Student: The target is a tail assembly chaperone from the Telluria group, possibly one domain of it: MIKITPNPTYSTPVTVELPGDNGRVEKVVFTAVFRRLTISEIEDIHKRLAGPTVDADGTADTTVATLNDDELVRDVMVGWKDVQGDDGQQLEFNDANLTALLQIFPVRPTLVRKFFETISNARAKN

The starting minibinder has 66 residues: SEIEIALEALEALDEEELEEAGEYYLNGSLFGVVRIIAKKNPDYFDPDSSIVYTYDALKEYFEERQ

This is the structural model for those sequences.
Amino acid sequence: MIKITPNPTYSTPVTVELPGDNGRVEKVVFTAVFRRLTISEIEDIHKRLAGPTVDADGTADTTVATLNDDELVRDVMVGWKDVQGDDGQQLEFNDANLTALLQIFPVRPTLVRKFFETISNARAKN
Amino acid sequence: SEIEIALEALEALDEEELEEAGEYYLNGSLFGVVRIIAKKNPDYFDPDSSIVYTYDALKEYFEERQ
């Protein structure tokens, strides 16, 4: 049975591979909460990923805004779990804390990858 | 497989393209890398899976080039 109005968000584990001591890789895991996009929103993301096109006269069409990784994450990510602050407590999800999290390489590309994995895998896993 | 296609696309990049892709990767810009690779392989890239396979291929490629 499918609901015509599905849950507006979904959660997924995200594993980030950080450089660790002595050349080791440290794997850390947190839960990202993404908003559930409509087909129209996904189609818009695909257009903005492709970027501006060139008109027949060779002029770039600058009316299509190019999407970057930071804009994507801030658009689709609406929460998290298991992100710790310096005091060992769960860190609140807000713009300032998201900015700090995204400064940790490779958190941002890992989040982008996970998001597209969740929307591409919805049909492949079945 | 799509990851093998992405690896082949990375290996087909010339020196300038590979340097640019590496800079995007180190700056955390997957879209920058995907745009470079999509130019080389427009027939094989589905937007959603291309992001996943490009990231996975980049990790494999640069980890082997240690």
């Amino acid at each position: 049975m499918i609901k015509i109005t599905p849950n507006p968000t979904y959660s997924t584990p995200v594993t980030v591979e950080l450089p660790g001591d002595n050349g080791r890789v440290e794997k850390v895991v947190f839960t990202a909460v993404f908003r559930r996009l409509t087909i129209s929103e996904i189609e818009d993301i695909h257009k903005r990923l492709a970027g501006p096109t060139v008109d027949a006269d060779g002029t770039a069409d600058t009316t299509v805004a190019t999407l970057n990784d930071d804009e994507l994450v801030r658009d689709v990510m609406v929460g998290w779990k298991d992100v710790q602050g310096d005091d060992g407590q769960q860190l609140e999800f807000n713009d300032a804390n998201l900015t700090a999290l995204l400064q940790i390489f490779p958190v941002r590309p890992t989040l982008v990858r996970k998001f597209f994995e969740t929307i591409s895998n919805a049909r492949a896993k079945n | 497989s799509e990851i093998e296609i992405a690896l082949e696309a990375l290996e087909a990049l010339d020196e300038e393209e590979l340097e640019e892709a590496g800079e995007y990767y180190l700056n955390g810009s997957l879209f920058g890398v995907v745009r470079i690779i999509a130019k080389k392989n427009p027939d094989y890239f589905d937007p959603d899976s291309s992001i996943v396979y490009t990231y996975d291929a980049l990790k494999e490629y640069f980890e082997e080039r240690q």

Where do they meet?

Tutor: At a mostly helical site, where target Leu49, Leu72, Val112 and Phe116 offer a hydrophobic patch to binder Phe31. Target Asp69 and Arg108 hydrogen-bond to the binder's backbone nearby. All structures and outcomes here are computed predictions, untested by experiment.

Student: Each round edits the parent, the best design so far. What do L30N, F31K and K59Y do?

Tutor: Predicted affinity falls sharply, and no reliable pose emerges. Binder Leu30 and Phe31 covered hydrophobic surface, while Lys59 paired with target Glu17. Burying a charged lysine in place of Phe31 is probably costly, though the edits aren't separated.

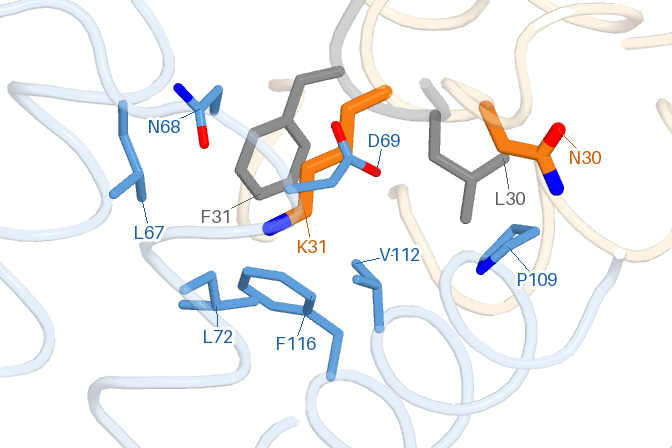
F31K and L30N laid onto the parent's pose near target Asp69, Leu72 and Val112, with old side chains gray, new ones orange and target residues blue. These views use one predicted model apiece and draw its polar contacts as dashes; the text counts only contacts that most of the models share.

Student: And F31K with P47N, D48T and I51M?

Tutor: Again predicted affinity falls steeply, without a dependable pose. The lysine is the shared suspect, but binder Pro47 and Asp48 also touched target His46, and binder Ile51 lay against the hydrophobic patch.

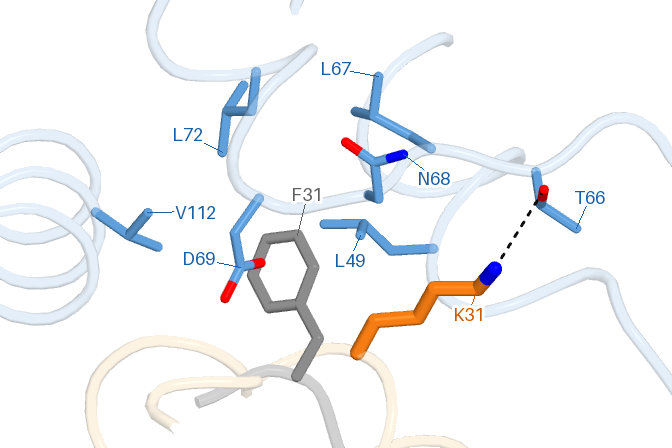
F31K beside target Leu49, Leu72 and Val112.

Student: What about Y55W alone?

Tutor: Predicted affinity rises, and this becomes the parent. Binder Trp55 gives up tyrosine's hydrogen bond to target Thr110, keeps Pro109 and Arg113, and reaches Phe105 and Pro106. The broader ring's packing seems to outweigh the lost bond.

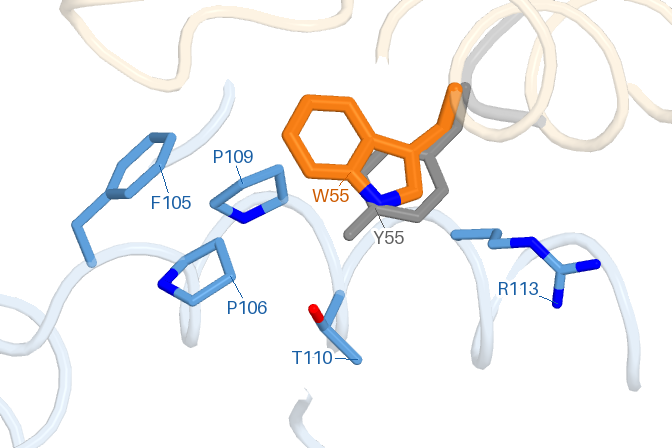
Y55W among target Phe105, Pro106, Pro109, Thr110 and Arg113.

Student: How about S29D, L30R, F31Y and D48E?

Tutor: They bring a large fall in predicted affinity, and the binder's placement becomes uncertain. Arginine's charge and tyrosine's hydroxyl may suit the hydrophobic patch poorly, since burying polar groups means stripping away their water.

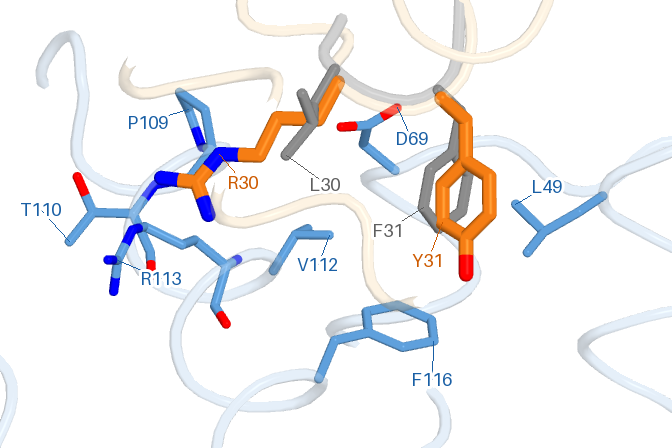
F31Y and L30R laid onto the parent's pose near target Leu49, Val112 and Arg113.

Student: Suppose S29D comes with F31L and D48P?

Tutor: Predicted affinity rises, so all three carry forward. Binder Leu31 still meets target Leu49, Leu72 and Val112. Binder Pro48 loses the hydrogen bond to target His46 but adds Phe116, and proline often suits a helix's start. Either might explain the gain, which comes despite binder Asp29 approaching the like-charged target Asp69.

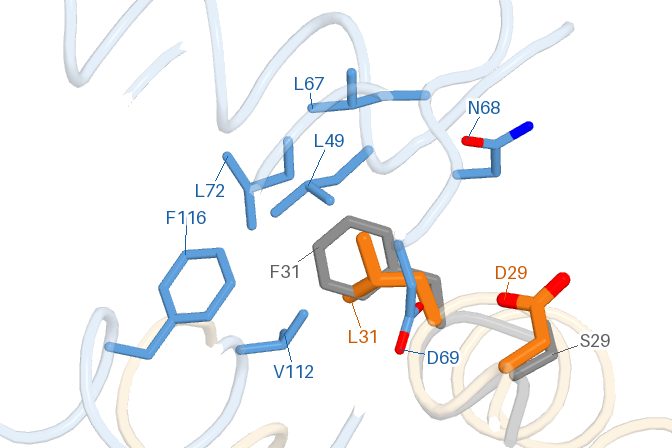
F31L and S29D near target Leu49, Asp69 and Leu72.

Student: What happens with L31A, R35Y, Y53F and R65Q?

Tutor: Predicted affinity falls a long way, leaving no trustworthy pose. Alanine probably underfills the space binder Leu31 occupied, and tyrosine may miss binder Arg35's hydrogen bond to the backbone of target Leu67. The other positions had little or no contact.

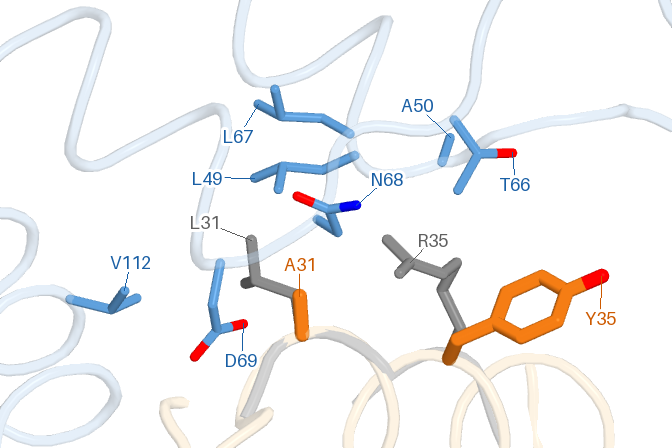
L31A and R35Y laid onto the parent's pose near target Leu49, Thr66 and Leu67.

Student: And I37L, P47D, S49E and V52A?

Tutor: This set raises predicted affinity and is kept. Binder Ala52 touches target Arg113, Phe116 and Glu117, as valine did. Binder position 47 loses its contacts, while the backbone of binder Phe45 gains a hydrogen bond to target His46. Perhaps the smaller alanine lets the helix settle, but no edit is isolated.

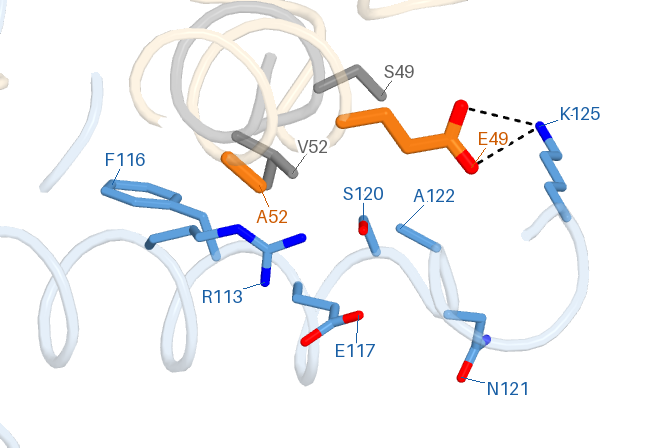
V52A and S49E near target Arg113, Phe116, Glu117 and Ser120.

Student: What of N27G, D46R, S50L and Y53S?

Tutor: Predicted affinity rises, and all four join the parent. The contacts don't really explain why. Binder Gly27 preserves the backbone hydrogen bond to target Arg108, binder Arg46 only grazes the target, and the other two make no lasting contact.

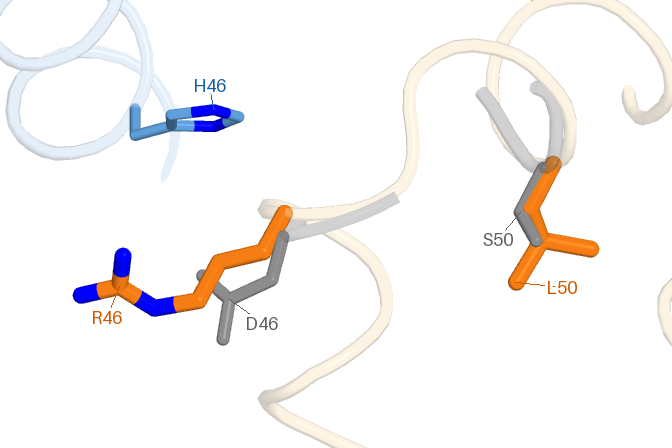
D46R and S50L with target His46.

Student: Next, L30H, F45L and I51L?

Tutor: Predicted affinity falls sharply. The edited residues keep their partners, but binder Gly27 loses its bond to target Arg108, and binder Pro48 leaves target Phe116 and Arg123. The new shapes may unsettle their neighbours.

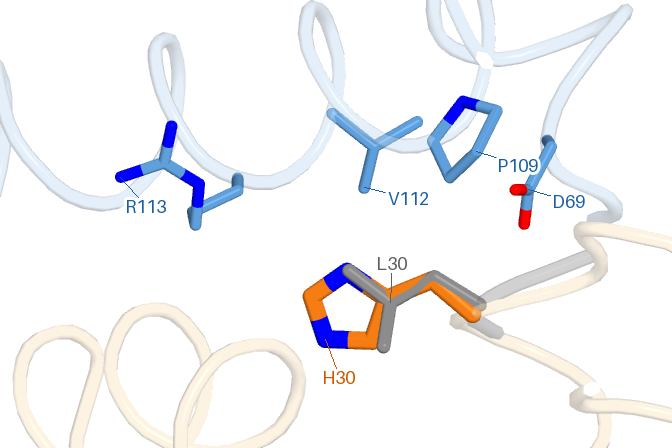
L30H beside target Asp69, Pro109, Val112 and Arg113.

Student: What if F45L comes with E2P, L26V and D56Q?

Tutor: Predicted affinity is about level, so the parent stays. Binder Leu45 keeps phenylalanine's contacts, making it a less likely culprit in the previous round. Binder Gln56 forfeits the salt bridge to target Arg113, a loss apparently tolerated or offset here.

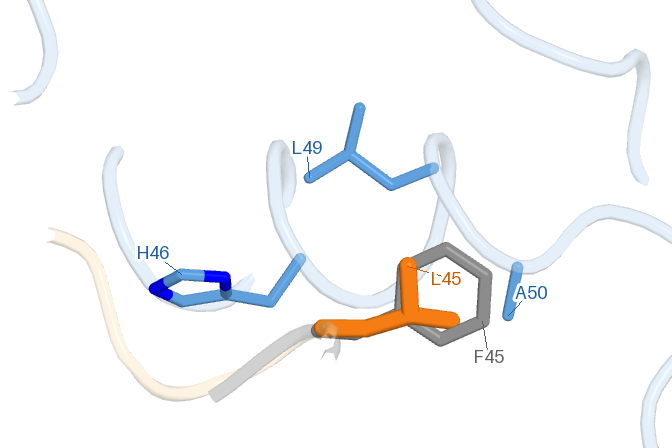
F45L beside target His46, Leu49 and Ala50.

Student: How do L30F, L31A and A52K fare?

Tutor: There is a steep fall in predicted affinity, with no convincing pose. Binder Ala31 may again leave a cavity, while Phe30 and Lys52 could crowd the target helix carrying Arg113, whose charge might also repel lysine.

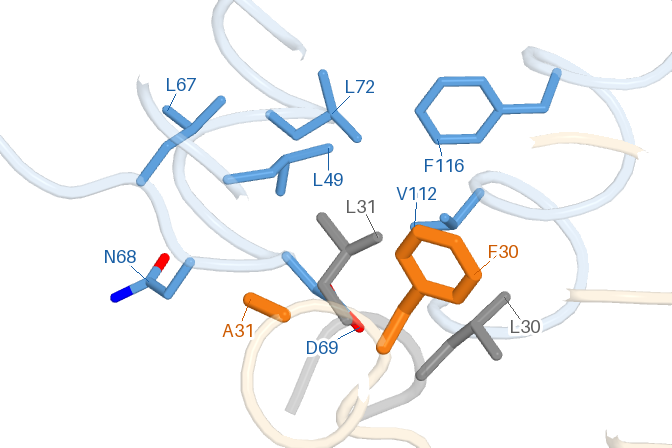
L31A and L30F near target Leu49, Leu72 and Val112.

Student: And D29Y by itself?

Tutor: Predicted affinity falls heavily, and the pose is uncertain. Removing a negative charge beside target Asp69 sounds helpful, but this binder loop has so far held serine or aspartate. It may need a small polar residue for shape or clearance.

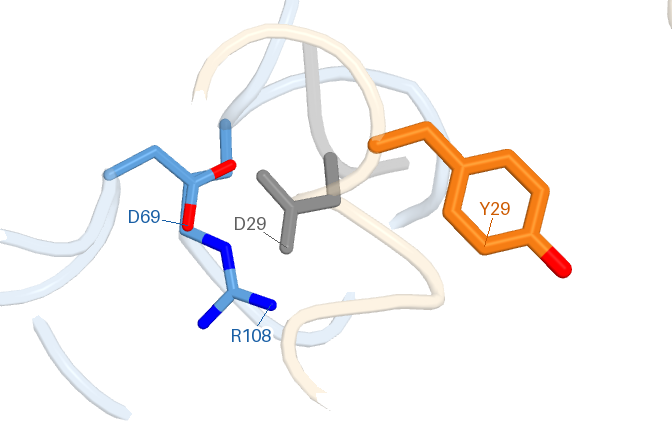
D29Y near target Asp69 and Arg108.

Student: What does F45A do?

Tutor: It raises predicted affinity and is carried forward. Binder Ala45 retains the backbone hydrogen bond to target His46 and the contacts with Leu49 and Ala50. Elsewhere, binder Asp29 now bonds to the backbone of target Asp69, and binder Leu30 reaches target Pro109. Shedding the ring plausibly allows closer seating.

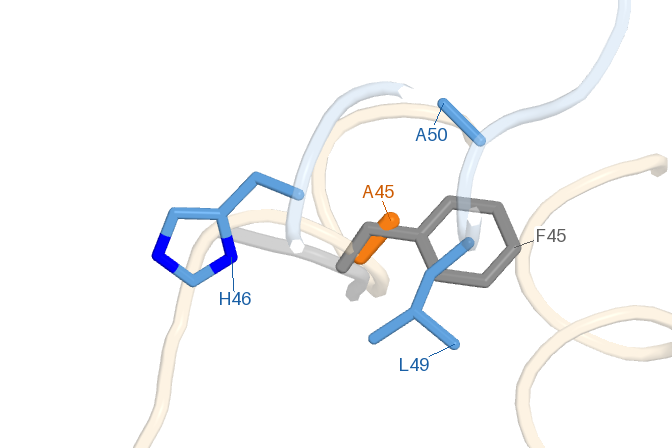
F45A beside target His46, Leu49 and Ala50.

Student: And L30M?

Tutor: Predicted affinity hardly moves, and leucine stays. Binder Met30 keeps target Asp69 and Val112 but loses Pro109 and Arg113, while binder Val34 picks up target Leu49. A flexible hydrophobic chain seems acceptable here.

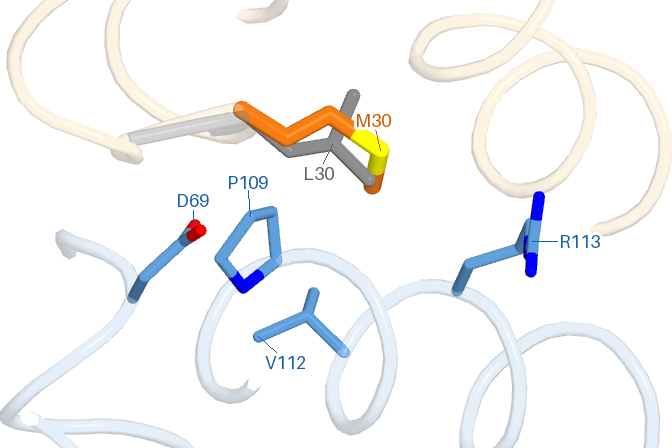
L30M near target Asp69, Pro109, Val112 and Arg113.

Student: What about G28E, L30Y, R35M and R46S?

Tutor: Together they make predicted affinity fall sharply. Binder Met35 lacks arginine's hydrogen bond to the backbone of target Leu67, and binder Ser46 lacks the salt bridge that arginine now makes with target Glu43. Both losses could matter, though the accompanying edits obscure the cause.

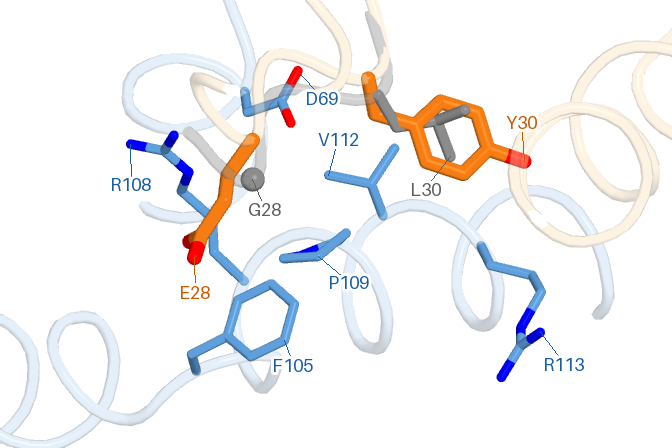
L30Y and G28E near target Phe105, Arg108, Pro109 and Val112.

Student: Then L26I, D29A, I51F and K59H?

Tutor: Predicted affinity falls far below the parent's, and the binder cannot be placed reliably. Alanine cannot supply binder Asp29's side-chain hydrogen bond, phenylalanine may crowd target Phe116, and histidine may weaken the pairing with target Glu17.

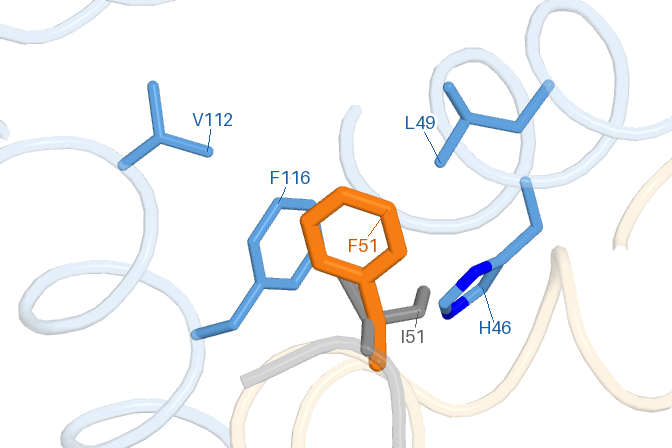
I51F laid onto the parent's pose near target Leu49 and Phe116.

Student: What comes of D29L, A45V, R46S and A52V?

Tutor: A large fall in predicted affinity. Binder Leu29 loses the hydrogen bond to target Asp69, and binder Ser46 the bridge to target Glu43. Both valines keep alanine's partners, although their bulk might hinder a close fit.

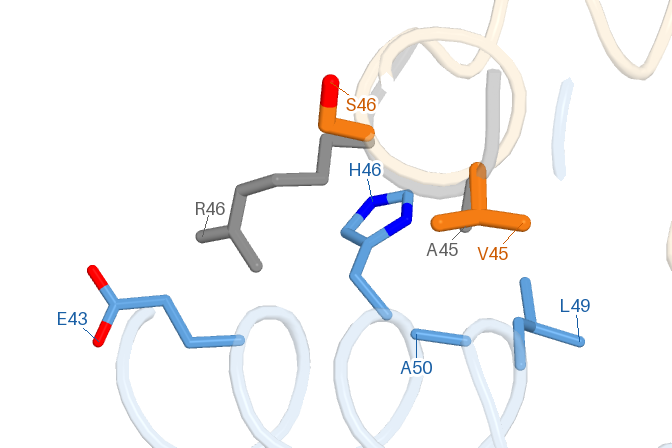
A45V and R46S near target Glu43, His46, Leu49 and Ala50.

Student: How does L30Y do alone?

Tutor: Predicted affinity falls steeply. Tyrosine keeps leucine's partners, yet binder Gly27 and Gly28 lose their hydrogen bonds to target Arg108, as does binder Asp29 to target Asp69. The ring probably displaces the adjoining loop.

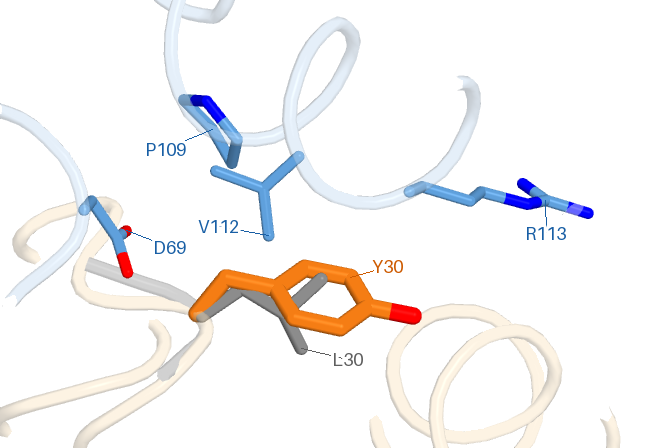
L30Y beside target Asp69, Pro109, Val112 and Arg113.

Student: And I51L?

Tutor: Even this modest edit makes predicted affinity fall sharply. Binder Leu51 still touches target Phe116, but binder Leu31 no longer does, and binder Ala52 loses target Arg113 and Glu117. Isoleucine's branching near the backbone may support the surrounding fit.

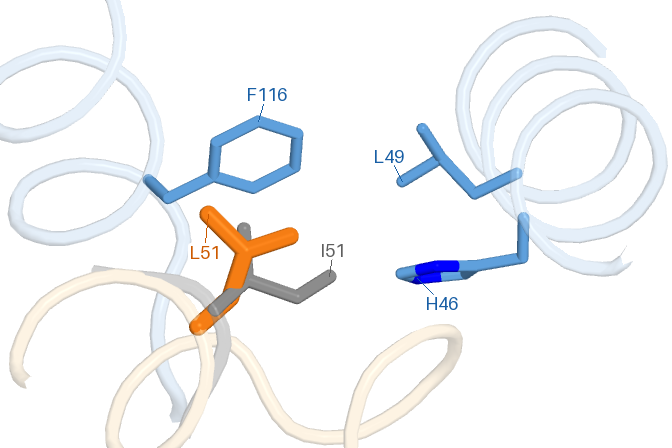
I51L near target His46, Leu49 and Phe116.

Student: Which design is best overall?

Tutor: The parent made by F45A, whose predicted affinity is far above the start's and whose interface is confidently modelled: SEIEIALEALEALDEEELEEAGEYYLGGDLLGVVRILAKKNPDYARDPELIASTWDALKEYFEERQ

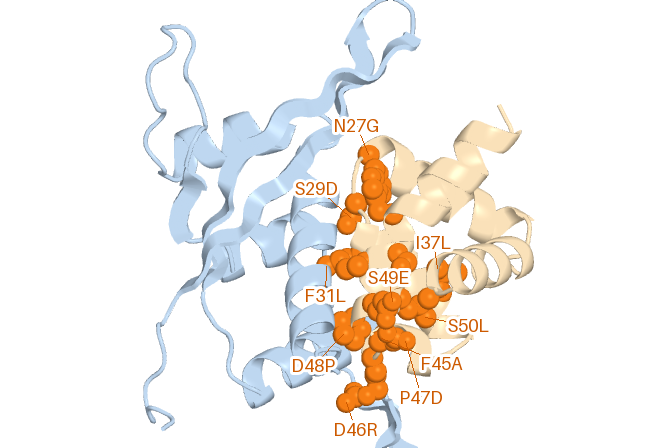
The final complex, with the target pale blue, the binder pale orange and side chains that differ from the start as orange spheres.

Student: So what does this target want from a binder?

Tutor: The predictions favor closely fitted hydrophobic side chains: binder Leu31 on the target's Leu49, Leu72, Val112 and Phe116 patch, leucine or methionine at binder position 30, and binder Ile51 against target Phe116. Single edits support a broad tryptophan at binder position 55 and a small alanine at 45. Binder Pro48 and Ala52 fit too, though they arrived in groups.

Around that core, the favored design has binder Gly27 and Gly28 bonding to target Arg108, binder Asp29 and Arg35 bonding to the target's backbone, and binder Arg46 and Lys59 pairing with target glutamates.

The predictions argue against tyrosine at binder position 29 or 30 and leucine at 51, each damaging alone. Lysine, tyrosine and alanine at 31 also look poor, though they appear only in combinations. A replacement can keep all its own contacts and still disturb its neighbours', so the favored side chains are those that leave the whole interface seated.